Scientist: The target is a putative response receiver from Leptospira: MSQKKALIVDDSTVTRLMIRKIISEEYPNWEILEAESADKAKSILPDHPDIDLFSLDQNMPGTLSGLDLVENLKSNYPKSKIVLITANIQDAIKNKAKDLGILFIEKPITRDKLIPLLETI

The starting design is a 64-residue minibinder: NPRVERDIREFPEQTRYYTDEFLRFLREHREDGGDDEEVIRRFRRFVWEMNSLEEEFLEHLRRQ

The predicted pose of the binder on its target:
């Protein structure tokens, strides 16, 4: 099995820990990177051209939201899966994710919600 | 350590989402006339998830 890499972008320590735990239990050899904001994620992306999964929160401190990253990520990581994981289920957010062709998961993140996505990677 | 204090302060708020999801299940299941066996199974899963999260969280704090 090839080693894969994920970047988790979320300001919630609990959310990042749960996502990391789920991924590591299913795929112990994956590399998992974390960023507490979209701004921080942008700063580390140049060093990691080989990311297979992006897990993005929408509402984070800083100048950028999760959705603000998506077009750049799709351009620079065309084979990668992108999922928006958020507590906000407003129709505007769901519709934007659909328009961008990315997956949407409502918080709290659980194995039942995340494993089906992981199986496609 | 300011990061430790922030994380501890946020932990109850963030775990509340898991509690709320379980309580929502319990309310909907009772309204649908569901059986107790499913409630017990979901409660065990909820407790297991929270214990596992607590263990990971404590390890995270020790690394700070």
């Amino acid at each position: 099995m090839s080693q894969k890499k994920a970047l988790i972008v979320d300001d919630s320590t609990v959310t990042r820990l749960m996502i990391r735990k789920i991924i590591s239990e299913e795929y112990p050899n994956w590399e998992i990177l974390e960023a507490e904001s979209a701004d921080k994620a942008k700063s580390i992306l140049p060093d990691h051209p080989d990311i297979d999964l992006f897990s993005l929160d929408q509402n984070m401190p800083g100048t950028l939201s999760g959705l603000d990253l998506v077009e750049n990520l799709k351009s620079n990581y065309p084979k990668s899966k992108i999922v928006l994981i958020t507590a906000n289920i407003q129709d505007a957010i769901k519709n934007k994710a659909k328009d961008l062709g990315i997956l949407f998961i409502e918080k709290p993140i659980t194995r039942d919600k995340l494993i089906p996505l992981l199986e496609t990677i | 350590n300011p990061r430790v204090e922030r994380d501890i302060r946020e932990f109850p708020e963030q775990t509340r989402y898991y509690t709320d999801e379980f309580l929502r299940f319990l309310r909907e299941h009772r309204e649908d006339g569901g059986d107790d066996e499913e409630v017990i199974r979901r409660f065990r899963r909820f407790v297991w998830e929270m214990n596992s999260l607590e263990e990971e969280f404590l390890e995270h704090l020790r690394r700070q």

What does the site look like?

Colleague: One target helix offers Thr13, Val14, Leu17, Met18 and Lys21. Nearby, a loop carries Pro108, Ile109 and Thr110, followed by the charged Arg111, Asp112 and Lys113. The starting binder cannot be placed on the target with confidence. Every structure and outcome here is computed, not measured.

Scientist: True or false: changing the binder's Ser52 to Glu would cost some binding.

Colleague: False; predicted binding is about the same. The start offers no reliable contacts for comparison. Glu52, in helix 2, rests against the target's Lys21 but also sits near its negative Glu25, so attraction and repulsion may cancel. The start remains the incumbent, our best design so far.

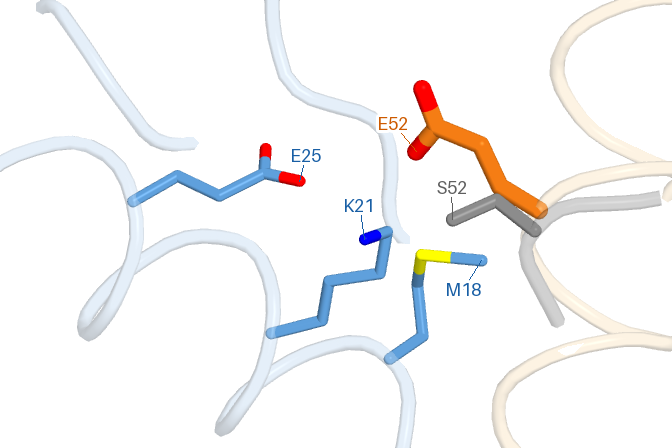
Ser52 to Glu, with the old side chain gray, the new one orange, and target residues Met18, Lys21 and Glu25 blue. Only one of the repeated predictions is pictured each time, with dashes for its possible hydrogen bonds; the text follows the consensus of the predictions, so the two can differ.

Scientist: Does Glu21 to Tyr, in helix 1, leave the binder's affinity intact?

Colleague: Predicted affinity actually increases. The binder now has a defined position, with Tyr21 against the target's Pro108, Thr110 and Lys113. An aromatic ring probably suits the proline and the lysine's carbon chain better than a carboxylate does. This mutant becomes the incumbent.

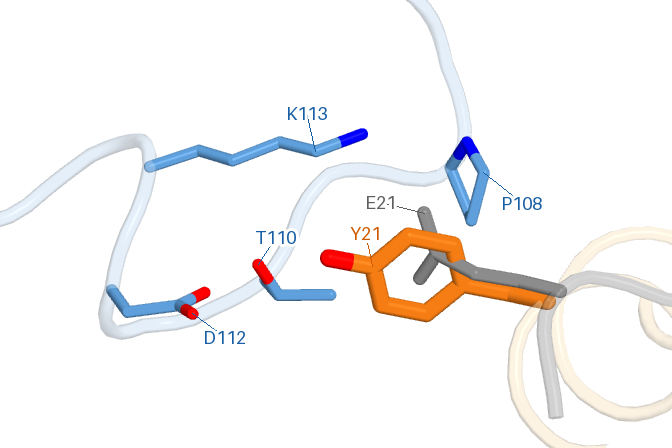
Glu21 to Tyr, beside target residues Pro108, Thr110, Asp112 and Lys113.

Scientist: If the binder also carried Tyr18 to Lys, would binding get stronger?

Colleague: No, it is predicted to weaken sharply. Tyr18, in helix 1, touches the target's Met18, Pro108 and Ile109 and hydrogen-bonds to the Ile109 backbone. The mutant has no dependable placement, perhaps because lysine removes the ring and brings charge into a nonpolar patch. Tyr18 stays.

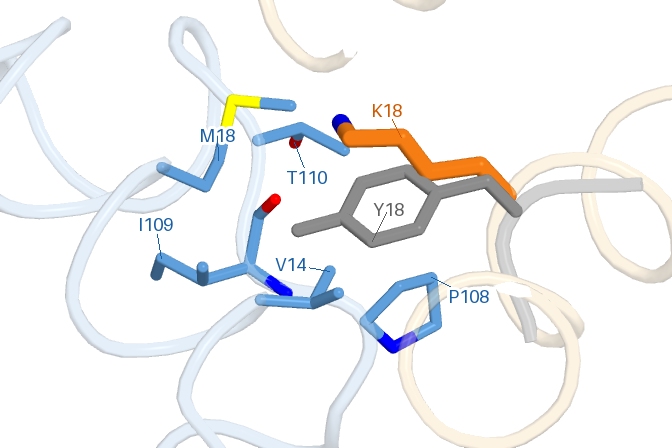
Tyr18 to Lys, laid onto the incumbent's pose, with target residues including Met18, Pro108 and Ile109.

Scientist: Pick the word for binding after Gln14 to Phe: stronger or weaker?

Colleague: Much weaker, by prediction. Gln14, in helix 1, lies against the target's Ser12 and Val14, hydrogen-bonding to Ser12 and to the backbone of Thr13 and Val14. A phenyl ring cannot make those bonds, which may be why the binder's position becomes uncertain. The replacement is dropped.

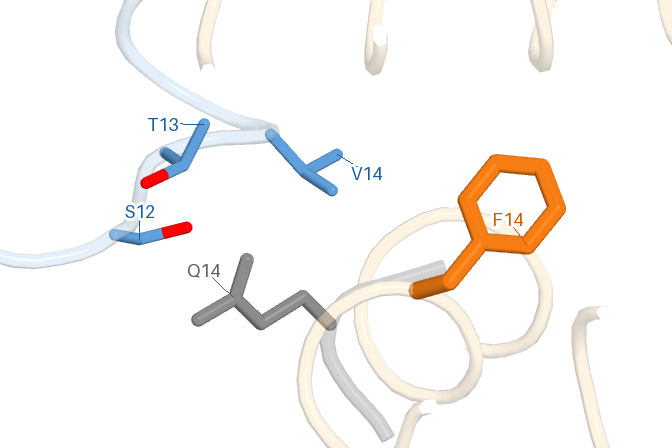
Gln14 to Phe, overlaid on the incumbent's pose, with target residues Ser12, Thr13 and Val14.

Scientist: Does Phe57 to Tyr weaken the interaction?

Colleague: Yes, the modelled interaction weakens greatly. Phe57, in helix 2, leans on the target's Thr13 and Leu17, whereas the mutant cannot be placed reliably. Tyrosine adds only a hydroxyl, so this spot may lack the room or a polar partner for it. Phe57 is kept.

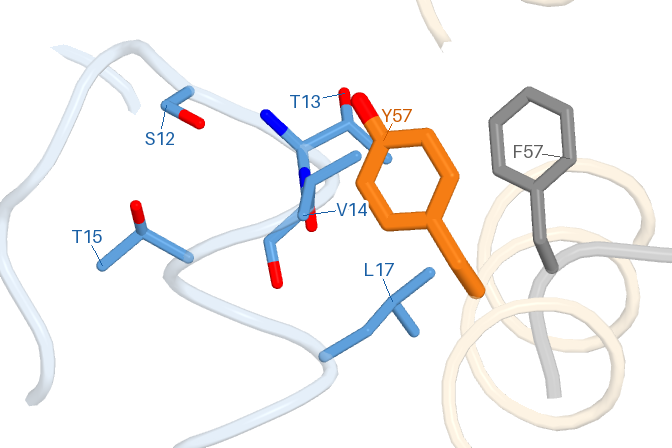
Phe57 to Tyr, laid onto the incumbent's pose, with target residues including Thr13 and Leu17.

Scientist: Should Phe11 to Met be avoided?

Colleague: Yes, predicted binding drops steeply. Phe11, in helix 1, covers the target's Val14, and with methionine no convincing arrangement emerges. Both are hydrophobic, so the ring's size and rigidity probably matter. The incumbent stands.

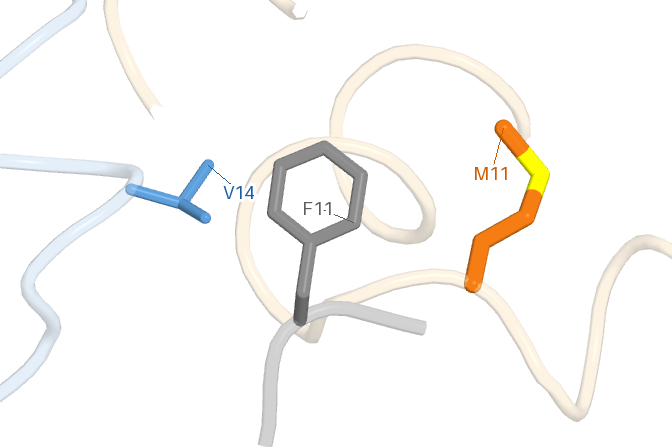
Phe11 to Met, overlaid on the incumbent's pose, beside the target's Val14.

Scientist: True or false: Tyr18 to Leu would cost the binder some binding.

Colleague: True, a large loss is predicted, and the pose becomes uncertain. Leucine is nonpolar, but it lacks tyrosine's reach across the target's Met18, Pro108 and Ile109, and its side chain cannot hydrogen-bond to the Ile109 backbone. That suggests charge is not the whole problem with lysine. Tyr18 stays.

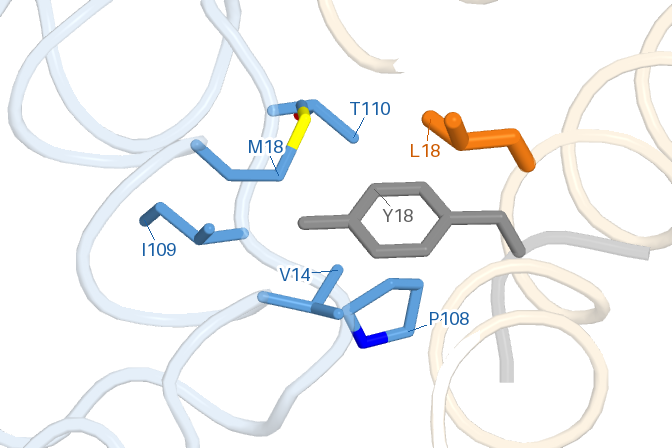
Tyr18 to Leu, among target residues Val14, Met18, Pro108, Ile109 and Thr110.

Scientist: Does Gln14 to Leu leave affinity intact?

Colleague: No, computed affinity falls a long way, and the binder has no settled position. Leucine is close to glutamine in size, yet fares like phenylalanine. The likely common cause is losing the hydrogen bonds to the target's Ser12 and the neighbouring backbone. Gln14 is retained.

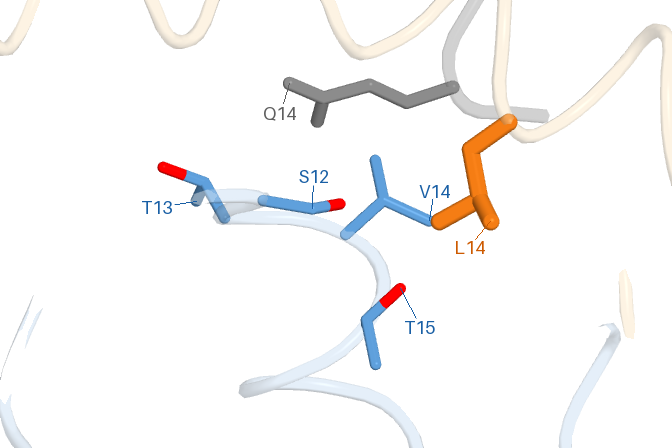
Gln14 to Leu, laid onto the incumbent's pose, with target residues Ser12 through Thr15.

Scientist: If the binder carried Phe57 to Ala, would it bind more strongly?

Colleague: No, it is expected to bind far more weakly, with no trustworthy pose. Alanine is probably too short to replace the ring against the target's Thr13 and Leu17. Taken with tyrosine, this suggests a close fit that tolerates neither trimming nor an added hydroxyl. Phe57 stays.

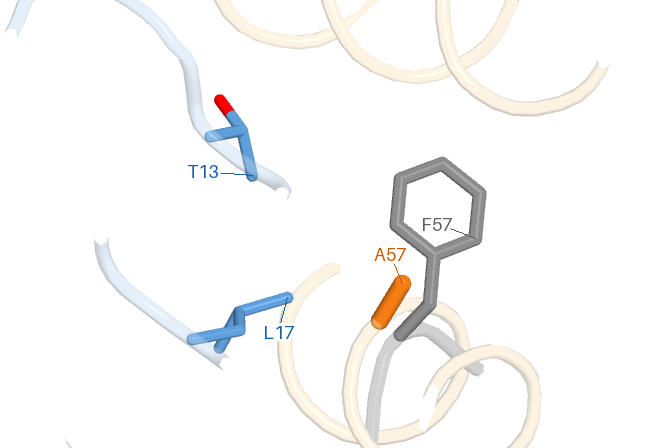
Phe57 to Ala, overlaid on the incumbent's pose, with target residues Thr13 and Leu17.

Scientist: Stronger or weaker for the Trp48 to Arg mutant?

Colleague: Neither; predicted binding is about equal. Trp48, in helix 2, only grazes the target's Lys21 and Glu25, so there seems little to lose. Arg48 makes no lasting contact, while the binder's Asp7 settles against the target's Thr13. The incumbent keeps Trp48.

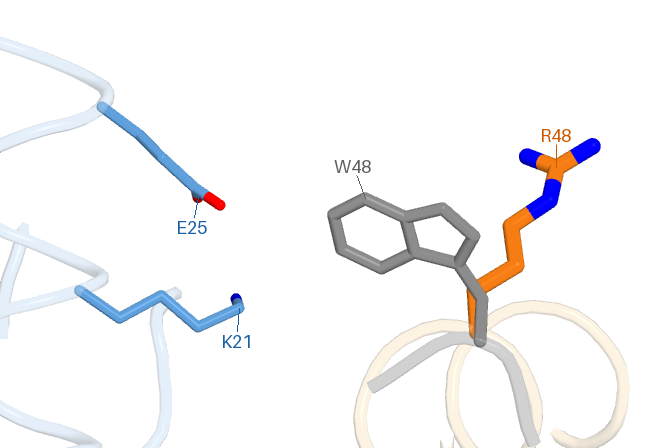
Trp48 to Arg, with target residues Lys21 and Glu25.

Scientist: Does Asp7 to Asn weaken the interaction?

Colleague: Yes, severely in the prediction, leaving the binder's placement in doubt. Asp7, in helix 1, just brushes the target's Thr13, which does not explain so large an effect. Its negative charge might be favourable near the start of the target helix, but that is conjecture. Asp7 remains.

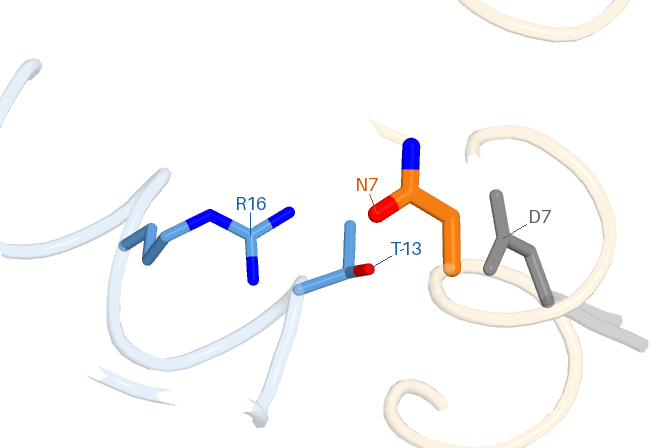
Asp7 to Asn, laid onto the incumbent's pose, with target residues Thr13 and Arg16.

Scientist: Is His60 to Val one to avoid?

Colleague: Yes, predicted binding drops, though less steeply. His60, in helix 2, sits against the target's Thr13 and Leu17, and the mutant lacks a reliable pose. Short, branched valine may not reach them, and it is generally less comfortable in a helix. His60 is kept.

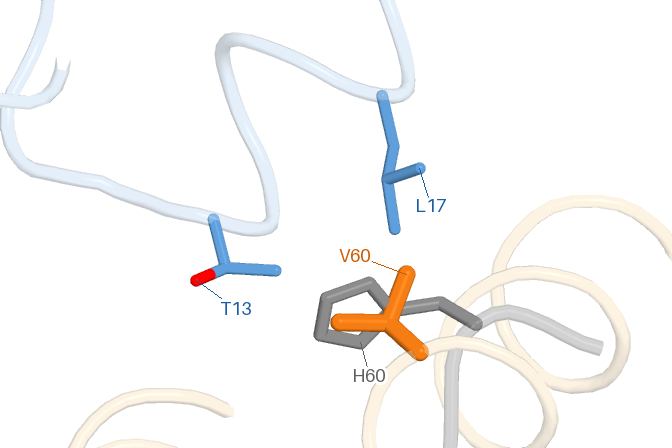
His60 to Val, with target residues Thr13 and Leu17.

Scientist: True or false: Glu56 to Leu would cost some binding.

Colleague: False; a large gain is predicted. Glu56, in helix 2, hardly reaches the target's Leu17 and Lys21, whereas Leu56 nestles against Leu17 and Met18. Covering that hydrophobic pair with a nonpolar side chain plausibly explains the gain.

Helix 1 adjusts too. Its Asp7 meets the target's Thr13, and its Glu10 touches and hydrogen-bonds to Ser12. Meanwhile the binder's Gln14, Thr15 and Tyr17 lose their packing against the target's Ser12, Val14 and Ala87, respectively. This mutant, carrying Tyr21 and Leu56, becomes the incumbent.

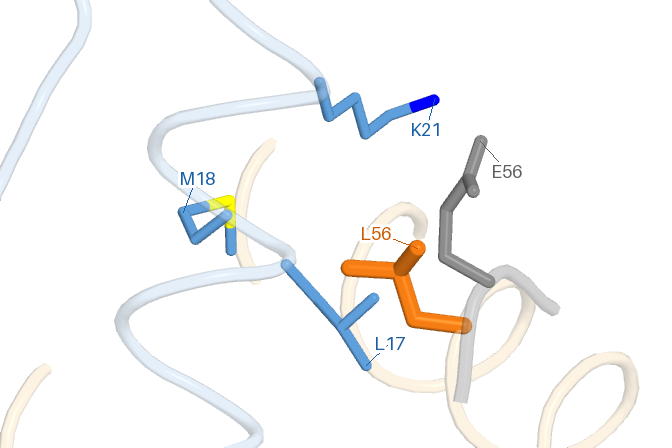
Glu56 to Leu, beside target residues Leu17, Met18 and Lys21.

Scientist: Does Glu49 to Leu leave affinity intact?

Colleague: No, modelled affinity drops heavily. Glu49, in helix 2, skims the target's Met18 and Thr110. Leu49 does press against Thr110, but the binder's Tyr21 loses that contact, and its Tyr18 stops packing against the target's Ile109. The binder's Arg45 also escapes the like charge of the target's Arg111, yet disturbing the tyrosines apparently costs more. Glu49 stays.

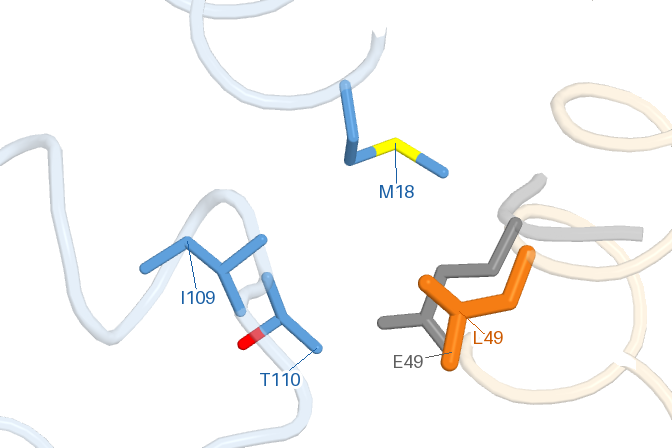
Glu49 to Leu, with target residues Met18, Ile109 and Thr110.

Scientist: If the binder carried Tyr18 to Met, would binding strengthen?

Colleague: No, it is predicted to weaken greatly, and the pose is no longer clear. The incumbent's tyrosine still touches the target's Met18, Pro108 and Ile109 and bonds to the Ile109 backbone. Like lysine and leucine, methionine lacks the ring and hydroxyl that this position seems to need. The replacement is dropped.

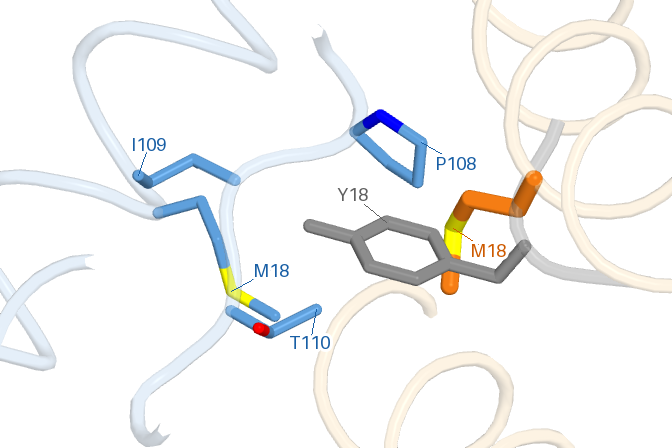
The binder's Tyr18 to Met, with target residues Met18, Pro108, Ile109 and Thr110.

Scientist: Which word fits binding after Arg45 to Glu: stronger or weaker?

Colleague: Stronger, by prediction. Arg45, in helix 2, forms a salt bridge with the target's Asp112 but lies close to its positive Arg111. Glu45 pairs with Arg111 instead, which probably helps by turning a repulsion into an attraction. The replacement is carried forward.

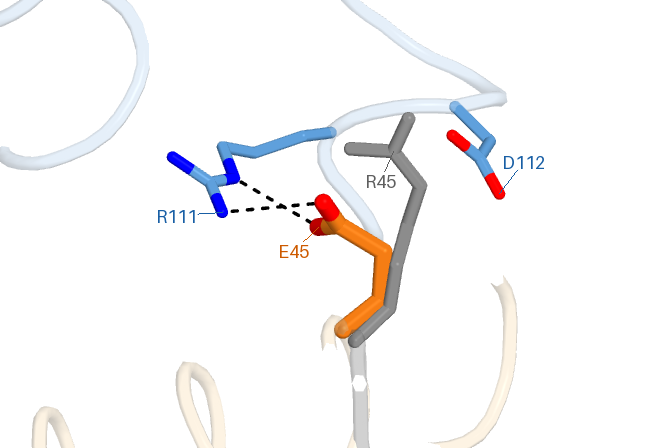
Arg45 to Glu, beside target residues Arg111 and Asp112.

Scientist: Which design ranks best overall?

Colleague: The one combining Glu21 to Tyr, Glu56 to Leu and Arg45 to Glu. It ranks far above the start, and its predicted interface is confident. Its sequence is: NPRVERDIREFPEQTRYYTDYFLRFLREHREDGGDDEEVIRRFREFVWEMNSLEELFLEHLRRQ

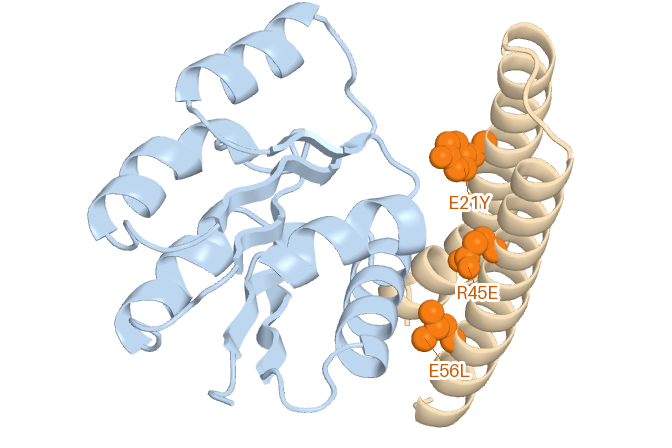
The whole final complex, with the target pale blue, the binder pale orange, and the binder's Tyr21, Glu45 and Leu56 side chains as orange spheres.

Scientist: So what does this target want from a binder?

Colleague: The predictions favour tyrosines at binder positions 18 and 21, against the target's Pro108 loop, with Tyr18 bonding to its backbone. They favour nonpolar cover for the target helix: the binder's Phe11 on Val14, and its Leu56 on Leu17 and Met18. In the best design, the binder's Trp48, Ser52 and Leu53 also touch Met18.

Near the target's Ser12 and Thr13, they favour the binder's polar Asp7 and Gln14, although Glu10 ends up making the hydrogen bonds earlier made by Gln14. Around the edge, charges pair up: the binder's Glu45, Arg41, Glu55, Arg24 and Arg3 meet the target's Arg111, Asp112, Lys21, Glu106 and Glu36, respectively. Only the first pairing is isolated by a mutant.

The predictions argue against removing the rings at binder positions 11 and 18, making 14 hydrophobic, or neutralising 7. They also favour keeping Phe57 and His60, though neither is among the best design's contacts. Finally, as the leucines at 56 and 49 suggest, added hydrophobic contact is favoured where it leaves the tyrosines' packing undisturbed.